Mutating an antibody against a Streptomyces SH3b domain

The target is an SH3b domain-containing protein from Streptomyces: MALRSAPNRGSQIIRFAHRGDAVSIFCKTGGETVQGNPLWYLLTDGTWAWGAARYIDTIGPAPRWC

The starting antibody Fv, numbered sequentially along its heavy (H:) and light (L:) chains, is: VH: QVQLQESGPGLVKPSETLSLTCTVSGGSIIVPPDMSGWIRQPPGKGLEWIGSILGSVSTRYNPSLKSRVTISVDTSKNQFSLKMNSMTAADTAVYYCARIRLSPSSSNPGAVVRYFDYWGQGTLVTVSS VL: QSALTQPPSVSGAPGQRVAISCTGSSANIGAGEPVHWYQQLPRTAPKLLIYGNNERPSGVPDRFSGSQSGTSASLVITGLQPEDEADYFCQSFDESLRATVFGTGTKVTVL

Predicted structure:
Amino acid sequence: MALRSAPNRGSQIIRFAHRGDAVSIFCKTGGETVQGNPLWYLLTDGTWAWGAARYIDTIGPAPRWC
Amino acid sequence: QVQLQESGPGLVKPSETLSLTCTVSGGSIIVPPDMSGWIRQPPGKGLEWIGSILGSVSTRYNPSLKSRVTISVDTSKNQFSLKMNSMTAADTAVYYCARIRLSPSSSNPGAVVRYFDYWGQGTLVTVSS
Amino acid sequence: QSALTQPPSVSGAPGQRVAISCTGSSANIGAGEPVHWYQQLPRTAPKLLIYGNNERPSGVPDRFSGSQSGTSASLVITGLQPEDEADYFCQSFDESLRATVFGTGTKVTVL
């Protein structure tokens, strides 16, 4: 999946994450709705980037709001 | 060094729309994880958060003001703005813009630390007929 | 909307210790949301004093300290000085409102 510069699919692609990759979620916010899910995660792995929550399964405690 | 400066009218008629702009120098307003925000303070009273914007698109507003507030970003000018509709005398206040810092908590892993690290000088907006 | 509760005023003589409480709820401070403190000198903008419950930004004297326990937080000023006469506000995040919340404010008077 593409990780982006803003919580929408029109923004610049920063990097990619692949199925099975572990990511570090810092916080969640609302953004463009992707397949019924309006949430986006801000990821801290290297460079700050936004991923659509629709494609990210959480492990452990629910992410906090930004 | 980041600096913020509010600009806009100091006098607004009742029922009209307030429009304020915050110009930021010494840092970009669109760099994650930082946010931009507006706070107001009626004369002799406490601080009230109005709203915040993250990533130029993701807004959050004080629930008591949400129906009449809009915050937006102009990235080409490194500015963010506040519009507040239907102004009344109760909206007379000093209006501050501020940068919001987001960071992990050292004392509570998983928590998000959100605080206003740089403030503008404030601009008095009076609502008077 | 709920505010964090602070005493309206506290006072002390120069050199003394004063403490300012900030009382929240299970939806904010009690949920583990960090507490931040701002000093507002007369006719000026607020200035960050403490963040993340107990962290001091560069340039803030070590006579200012913060702590948090349960649903409350405290700001302590030791060695009180005349220039500490100001209004002090706590701030946190309320998870149920999804909103930034400020304390009601405390005026510190130096006698």
């Amino acid at each position: 999946m593409a990780l982006r510069s803003a919580p929408n699919r029109g923004s610049q692609i920063i990097r990619f994450a692949h199925r099975g990759d572990a990511v570090s979620i810092f916080c969640k916010t609302g953004g463009e709705t992707v397949q019924g899910n309006p949430l986006w995660y801000l990821l801290t792995d290297g460079t700050w980037a936004w991923g659509a929550a629709r494609y990210i399964d959480t492990i452990g405690p629910a992410p906090r709001w930004c | 060094q980041v600096q913020l400066q509010e600009s806009g009218p100091g006098l607004v008629k009742p029922s009209e729309t307030l429009s304020l702009t915050c110009t930021v120098s010494g840092g970009s307003i669109i760099v994650p994880p930082d946010m931009s925000g507006w706070i107001r303070q009626p004369p002799g009273k406490g601080l009230e958060w109005i709203g915040s914007i993250l990533g130029s698109v993701s807004t959050r507003y004080n629930p008591s003001l949400k129906s009449r507030v809009t915050i937006s970003v102009d990235t080409s000018k490194n500015q963010f703005s506040l519009k507040m509709n239907s102004m009344t005398a109760a909206d007379t206040a000093v209006y501050y813009c501020a940068r919001i810092r987001l960071s992990p908590s050292s004392s509570n892993p998983g928590a998000v630390v959100r605080y206003f690290d740089y403030w503008g000088q404030g601009t008095l907006v009076t609502v008077s007929s | 909307q709920s505010a964090l509760t602070q005493p309206p005023s506290v006072s002390g003589a120069p050199g003394q210790r004063v403490a300012i409480s900030c009382t929240g709820s299970s939806a904010n401070i009690g949920a583990g949301e960090p507490v931040h403190w701002y000093q507002q000198l007369p006719r000026t903008a607020p200035k960050l004093l403490i963040y993340g419950n107990n962290e001091r930004p560069s340039g803030v004297p070590d006579r200012f300290s913060g702590s948090q326990s349960g649903t409350s937080a405290s700001l302590v000023i030791t060695g009180l000085q005349p220039e500490d006469e100001a209004d002090y506000f706590c701030q946190s995040f309320d998870e149920s409102l999804r909103a930034t919340v400020f304390g009601t404010g405390t005026k510190v008077t130096v006698l």

Every structure and binding outcome here is a computational prediction, not a measurement.

1. Q: What does H:L102->G do in CDR-H3? A: Computed binding goes down sharply. The leucine rests against target F26 and C66, whereas the glycine variant cannot be placed reliably on the target. Removing the side chain probably costs hydrophobic contact and may also loosen the loop. The starting design remains the parent, the best so far, on which the next round builds.

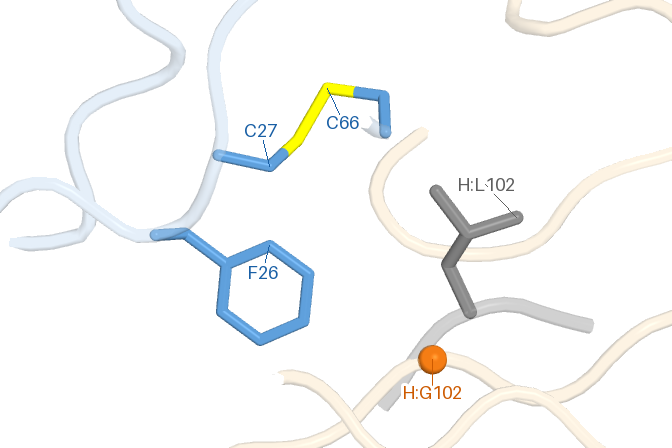
H:L102->G is shown near target F26, C27 and C66, with the old side chain gray, the new one orange and target residues blue. In every panel, a dashed line is a polar contact in that particular model; the text goes by what most predictions agree on, which may be fewer bonds.

2. Q: How does H:L54->R/H:R60->Y/H:P104->V fare, spanning CDR-H2 and CDR-H3? A: Computed binding goes far down. In the parent, H:L54 lies against target T29, W50 and C66, H:R60 hydrogen-bonds to the C66 backbone, and H:P104 touches F26. The variant yields no dependable model of the complex. Putting a charge in a largely nonpolar spot could be costly, but no single mutation can be blamed. The parent stays.

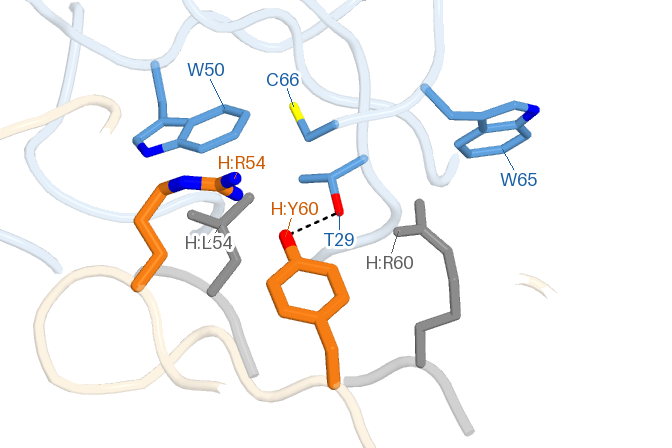
H:L54->R and H:R60->Y are shown with target T29, W50, W65 and C66.

3. Q: What comes of adding one carbon to CDR-H2 with H:V57->I? A: Computed binding goes up. Valine touches target P7, and isoleucine extends that contact to N8, suggesting that the longer nonpolar chain covers this loop better. Elsewhere, H:P32 gains target S5 and I14 while H:L102 loses F26 and C66, so the effect may not be purely local. This variant becomes the parent.

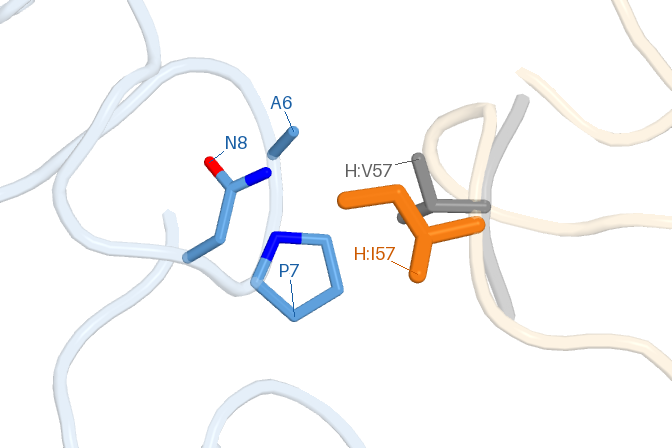
H:V57->I is shown beside target A6, P7 and N8.

4. Q: What happens with H:R60->G in CDR-H2? A: There is a large drop in computed binding. The arginine's hydrogen bond to the backbone of target C66 disappears, and glycine makes no lasting contact. Several other contacts shift, including the loss of H:L54 against T29. C66 ends the target sequence shown, and a long, positive hydrogen-bond donor plausibly suits its exposed backbone oxygens. The parent keeps H:R60.

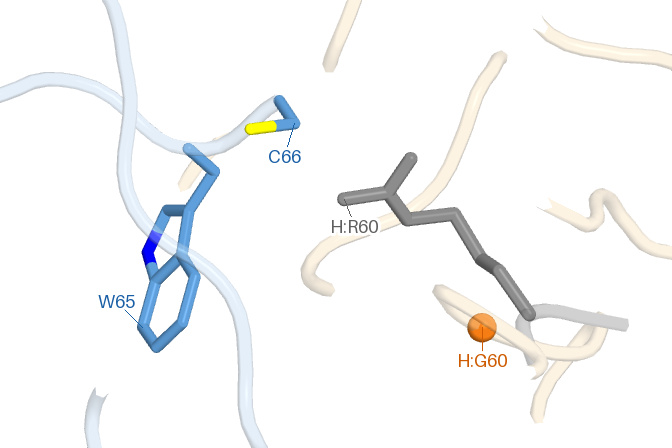
H:R60->G is shown with target W65 and C66.

5. Q: How does the acidic substitution H:S58->D play out in CDR-H2? A: It sends computed binding steeply down. Serine nestles against target T29 and hydrogen-bonds to it and to the G30 backbone. Aspartate preserves that hydrogen bonding but leans on G30 instead of T29, and neighboring H:I57 comes off P7. The contacts only partly explain so large a loss, though extra bulk or charge may disturb a close fit. Serine stays.

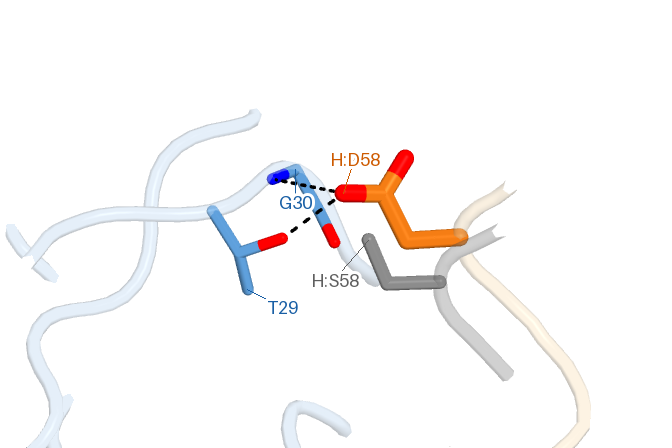
H:S58->D is shown with target T29 and G30.

6. Q: What is the effect of H:P32->I in CDR-H1? A: Computed binding holds about level. Proline touches target S5, I14 and W48, and isoleucine keeps S5 and W48. H:L102 also regains F26 and C66, with no net benefit. Either nonpolar residue seems adequate beside the W48 ring, and the parent retains proline.

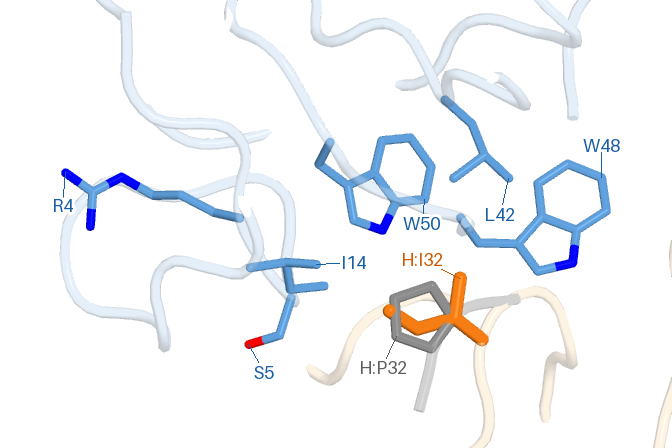
H:P32->I is shown among target R4, S5, I14, L42, W48 and W50.

7. Q: Does moving a side-chain branch with H:L54->I matter? A: Computed binding goes up. Both isomers contact target T29, W50 and C66, and the only new contact is H:L102 returning to F26. That does not clearly explain the gain, although branching nearer the backbone may fit this patch more closely. The new parent carries H:I54 and H:I57.

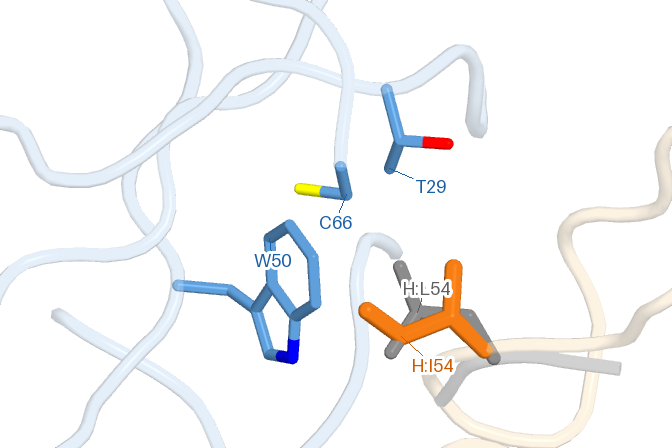
H:L54->I is shown against target T29, W50 and C66.

8. Q: What follows from H:I54->T at the same position? A: Down goes computed binding, by a wide margin. Threonine keeps target W50 but no longer reaches T29 or C66, and H:S58 stops resting against T29. Threonine branches where isoleucine does but is shorter and polar, so branching alone is apparently not enough. With leucine also serviceable, the site seems to need nonpolar bulk. The parent keeps H:I54.

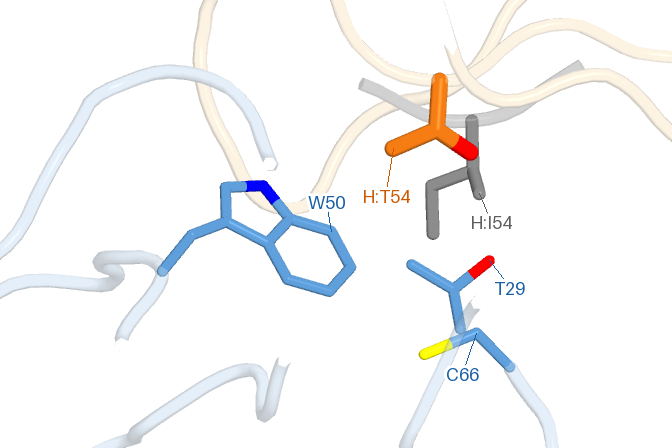
H:I54->T is shown with target T29, W50 and C66.

9. Q: And what does H:I57->T do a little further along the loop? A: Computed binding goes down heavily. Isoleucine covers target P7 and N8, while threonine only grazes N8. H:I54 also loses C66, and H:S58 loses its hold on T29. Threonine is about the size of the original valine, which did touch P7, so polarity is a likely part of the cost beside that nonpolar ring. The parent is unchanged.

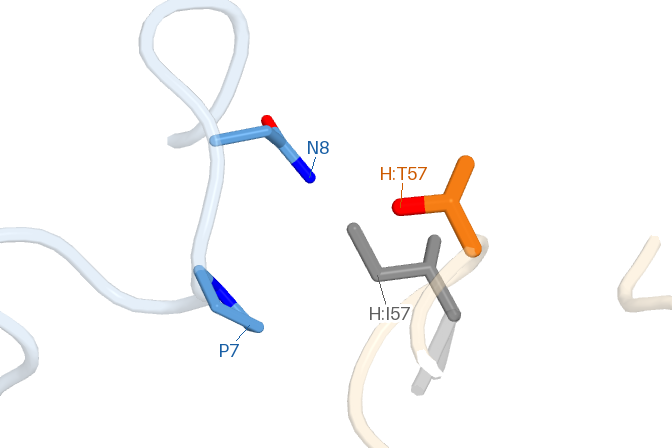
H:I57->T is shown beside target P7 and N8.

10. Q: What does H:P104->R/H:A111->Y/H:V112->I bring to CDR-H3? A: Together they send computed binding up. H:R104 touches target F26, as proline did. H:Y111 lies against R64, which alanine hardly reached, and H:I112 adds C27 and R64 to valine's contact with F26. H:P33 gains F26 and H:L102 gains C66, while H:P32 loses S5 and H:R114 loses its packing against C66. Larger side chains probably cover the F26 and R64 surface more fully, but their separate contributions are unknown. All three enter the parent.

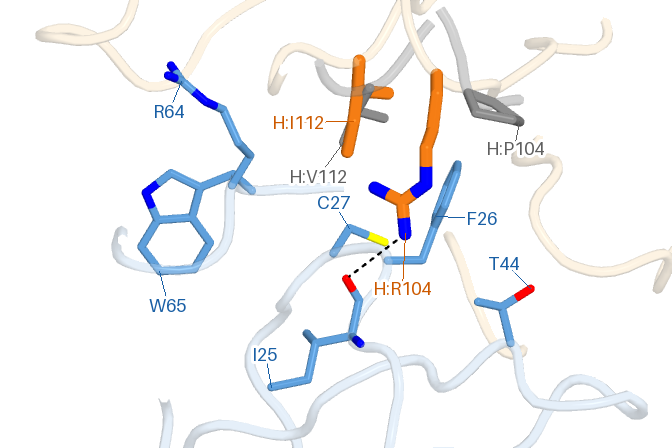
H:V112->I and H:P104->R are shown with target I25, F26, C27, T44, R64 and W65.

11. Q: What results from reversing a CDR-H3 charge with H:R114->E? A: Computed binding goes a long way down. The arginine donates a hydrogen bond to the backbone of target W65, and with glutamate the predicted docking becomes uncertain. Glutamate cannot donate that bond and may be repelled by nearby backbone oxygens, even with positive target R64 next door. The parent keeps H:R114.

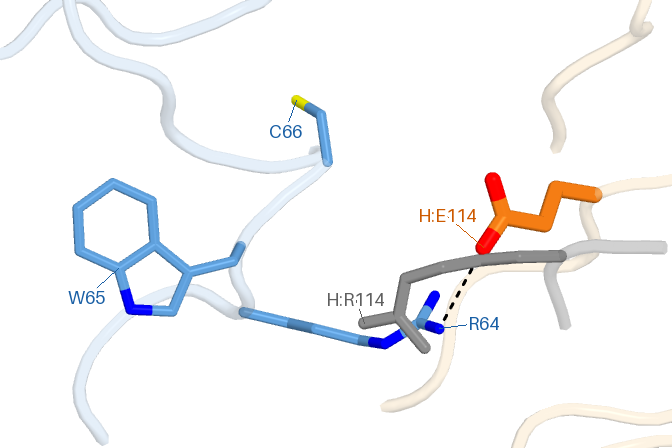
H:R114->E is shown near target R64, W65 and C66.

12. Q: How does CDR-H2 respond to H:G55->F/H:I57->F/H:S58->L? A: The result is a steep move down in computed binding. H:F55 meets target W50, which glycine only brushed, and H:F57 covers A6 and P7 instead of P7 and N8. H:L58 touches T29 but cannot make serine's hydrogen bonds. Meanwhile H:I54 loses T29 and W50, and H:M35 loses C66. The combined bulk may push the loop out of place, and new hydrogen bonds from CDR-H3 to target S24 and R64 do not compensate. None of these mutations is kept.

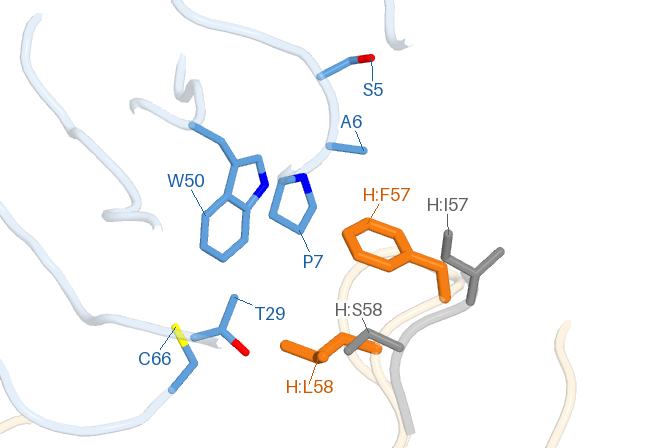
H:S58->L and H:I57->F are shown with target S5, A6, P7, T29, W50 and C66, with the old binder overlaid on the new pose.

13. Q: What about an uncharged amide, H:S58->N? A: Computed binding goes down substantially. Asparagine touches target P7, T29 and G30 and keeps the hydrogen bond to the G30 backbone, but loses the one to T29. H:I57 also leaves N8, and H:I112 leaves C27. Since neutral asparagine and charged aspartate both fare poorly, serine's small size and hydroxyl probably matter more than charge alone. The parent stands.

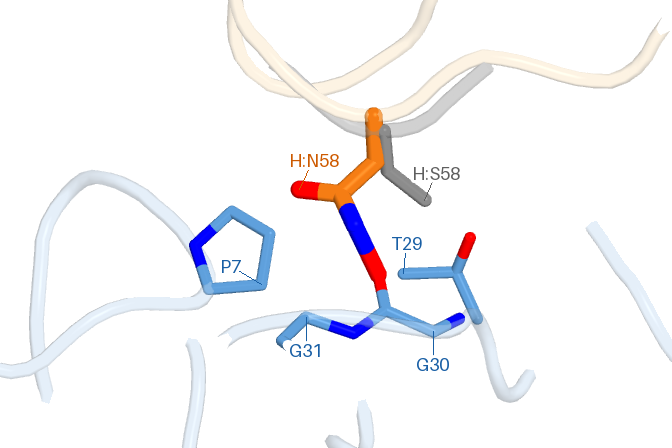
H:S58->N is shown with target P7, T29, G30 and G31.

14. Q: What difference does L:R98->K make in CDR-L3? A: Computed binding stays roughly where it is. Lysine lies against target W65 just as arginine does. Both offer a long chain with a positive tip, which can suit a tryptophan ring and seems sufficient here. The parent keeps arginine.

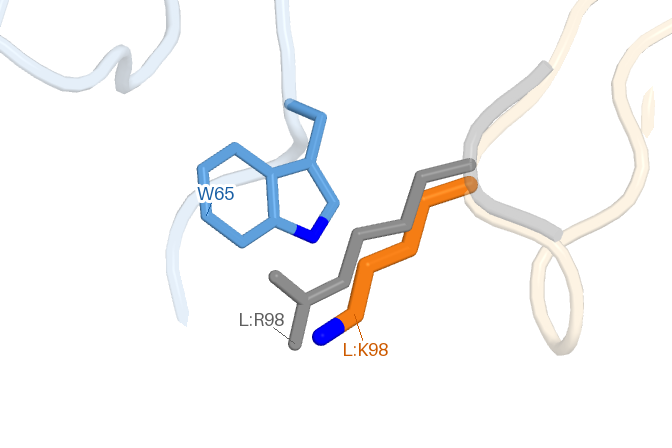
L:R98->K is shown beside target W65.

15. Q: Where does H:S58->L/H:S103->M/H:Y111->T lead? A: It takes computed binding far down. H:L58 touches target T29 and W50 but gives up serine's hydrogen bonds. H:M103, like the serine before it, only skims F26, and H:T111 largely loses tyrosine's contact with R64. H:I54 also slips off T29 and C66, and H:I57 trades N8 for A6. The loss fits the other replacements of H:S58, but this round cannot separate the three mutations. The parent stays.

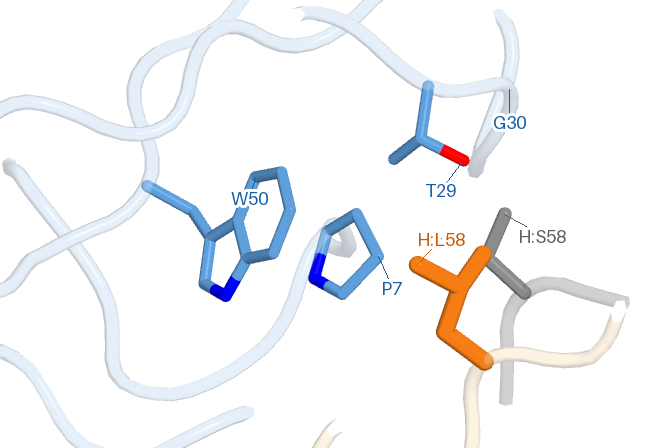
H:S58->L is shown with target P7, T29, G30 and W50.

The best design comes from round 10 and carries H:L54->I/H:V57->I/H:P104->R/H:A111->Y/H:V112->I. Its computed binding is far above that of the start, and its interface is predicted with confidence.

Its sequence is: VH: QVQLQESGPGLVKPSETLSLTCTVSGGSIIVPPDMSGWIRQPPGKGLEWIGSIIGSISTRYNPSLKSRVTISVDTSKNQFSLKMNSMTAADTAVYYCARIRLSRSSSNPGYIVRYFDYWGQGTLVTVSS VL: QSALTQPPSVSGAPGQRVAISCTGSSANIGAGEPVHWYQQLPRTAPKLLIYGNNERPSGVPDRFSGSQSGTSASLVITGLQPEDEADYFCQSFDESLRATVFGTGTKVTVL

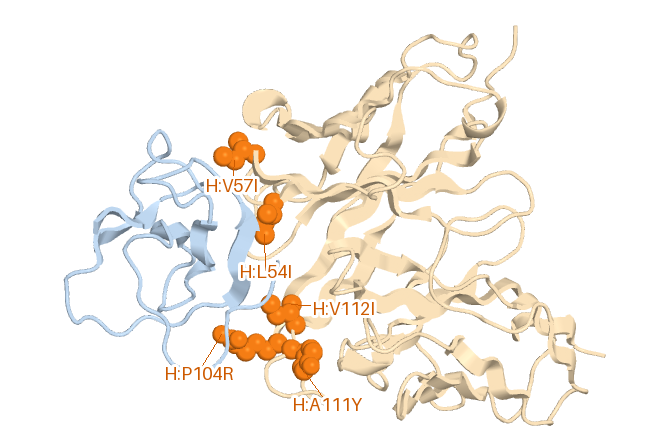
The whole final complex shows the target in pale blue and the binder in pale orange, with side chains that differ from the start as orange spheres.

What does this target want from a binder? The predictions favor medium-sized nonpolar side chains in CDR-H2, with isoleucine the best tried both at H:54, against target T29, W50 and C66, and at H:57, against P7 and N8. Next door, they favor a small serine at H:58, hydrogen-bonded to T29 and the G30 backbone. Arginines at H:60 and H:114 suit the backbone of target C66 and W65.

In CDR-H3, the predictions favor keeping H:L102 against target F26 and C66, with H:R104, H:Y111 and H:I112, supported only as a set, covering F26, C27 and R64. L:E33 and L:E95 form modelled salt bridges with target R64, though neither is tested by mutation. There is some freedom at H:32, where proline or isoleucine meets W48, and at L:98, where arginine or lysine meets W65.

The predictions argue against threonine at H:54 or H:57, larger residues at H:58, glycine at H:60 or H:102, glutamate at H:114, and several bulky additions to CDR-H2 at once.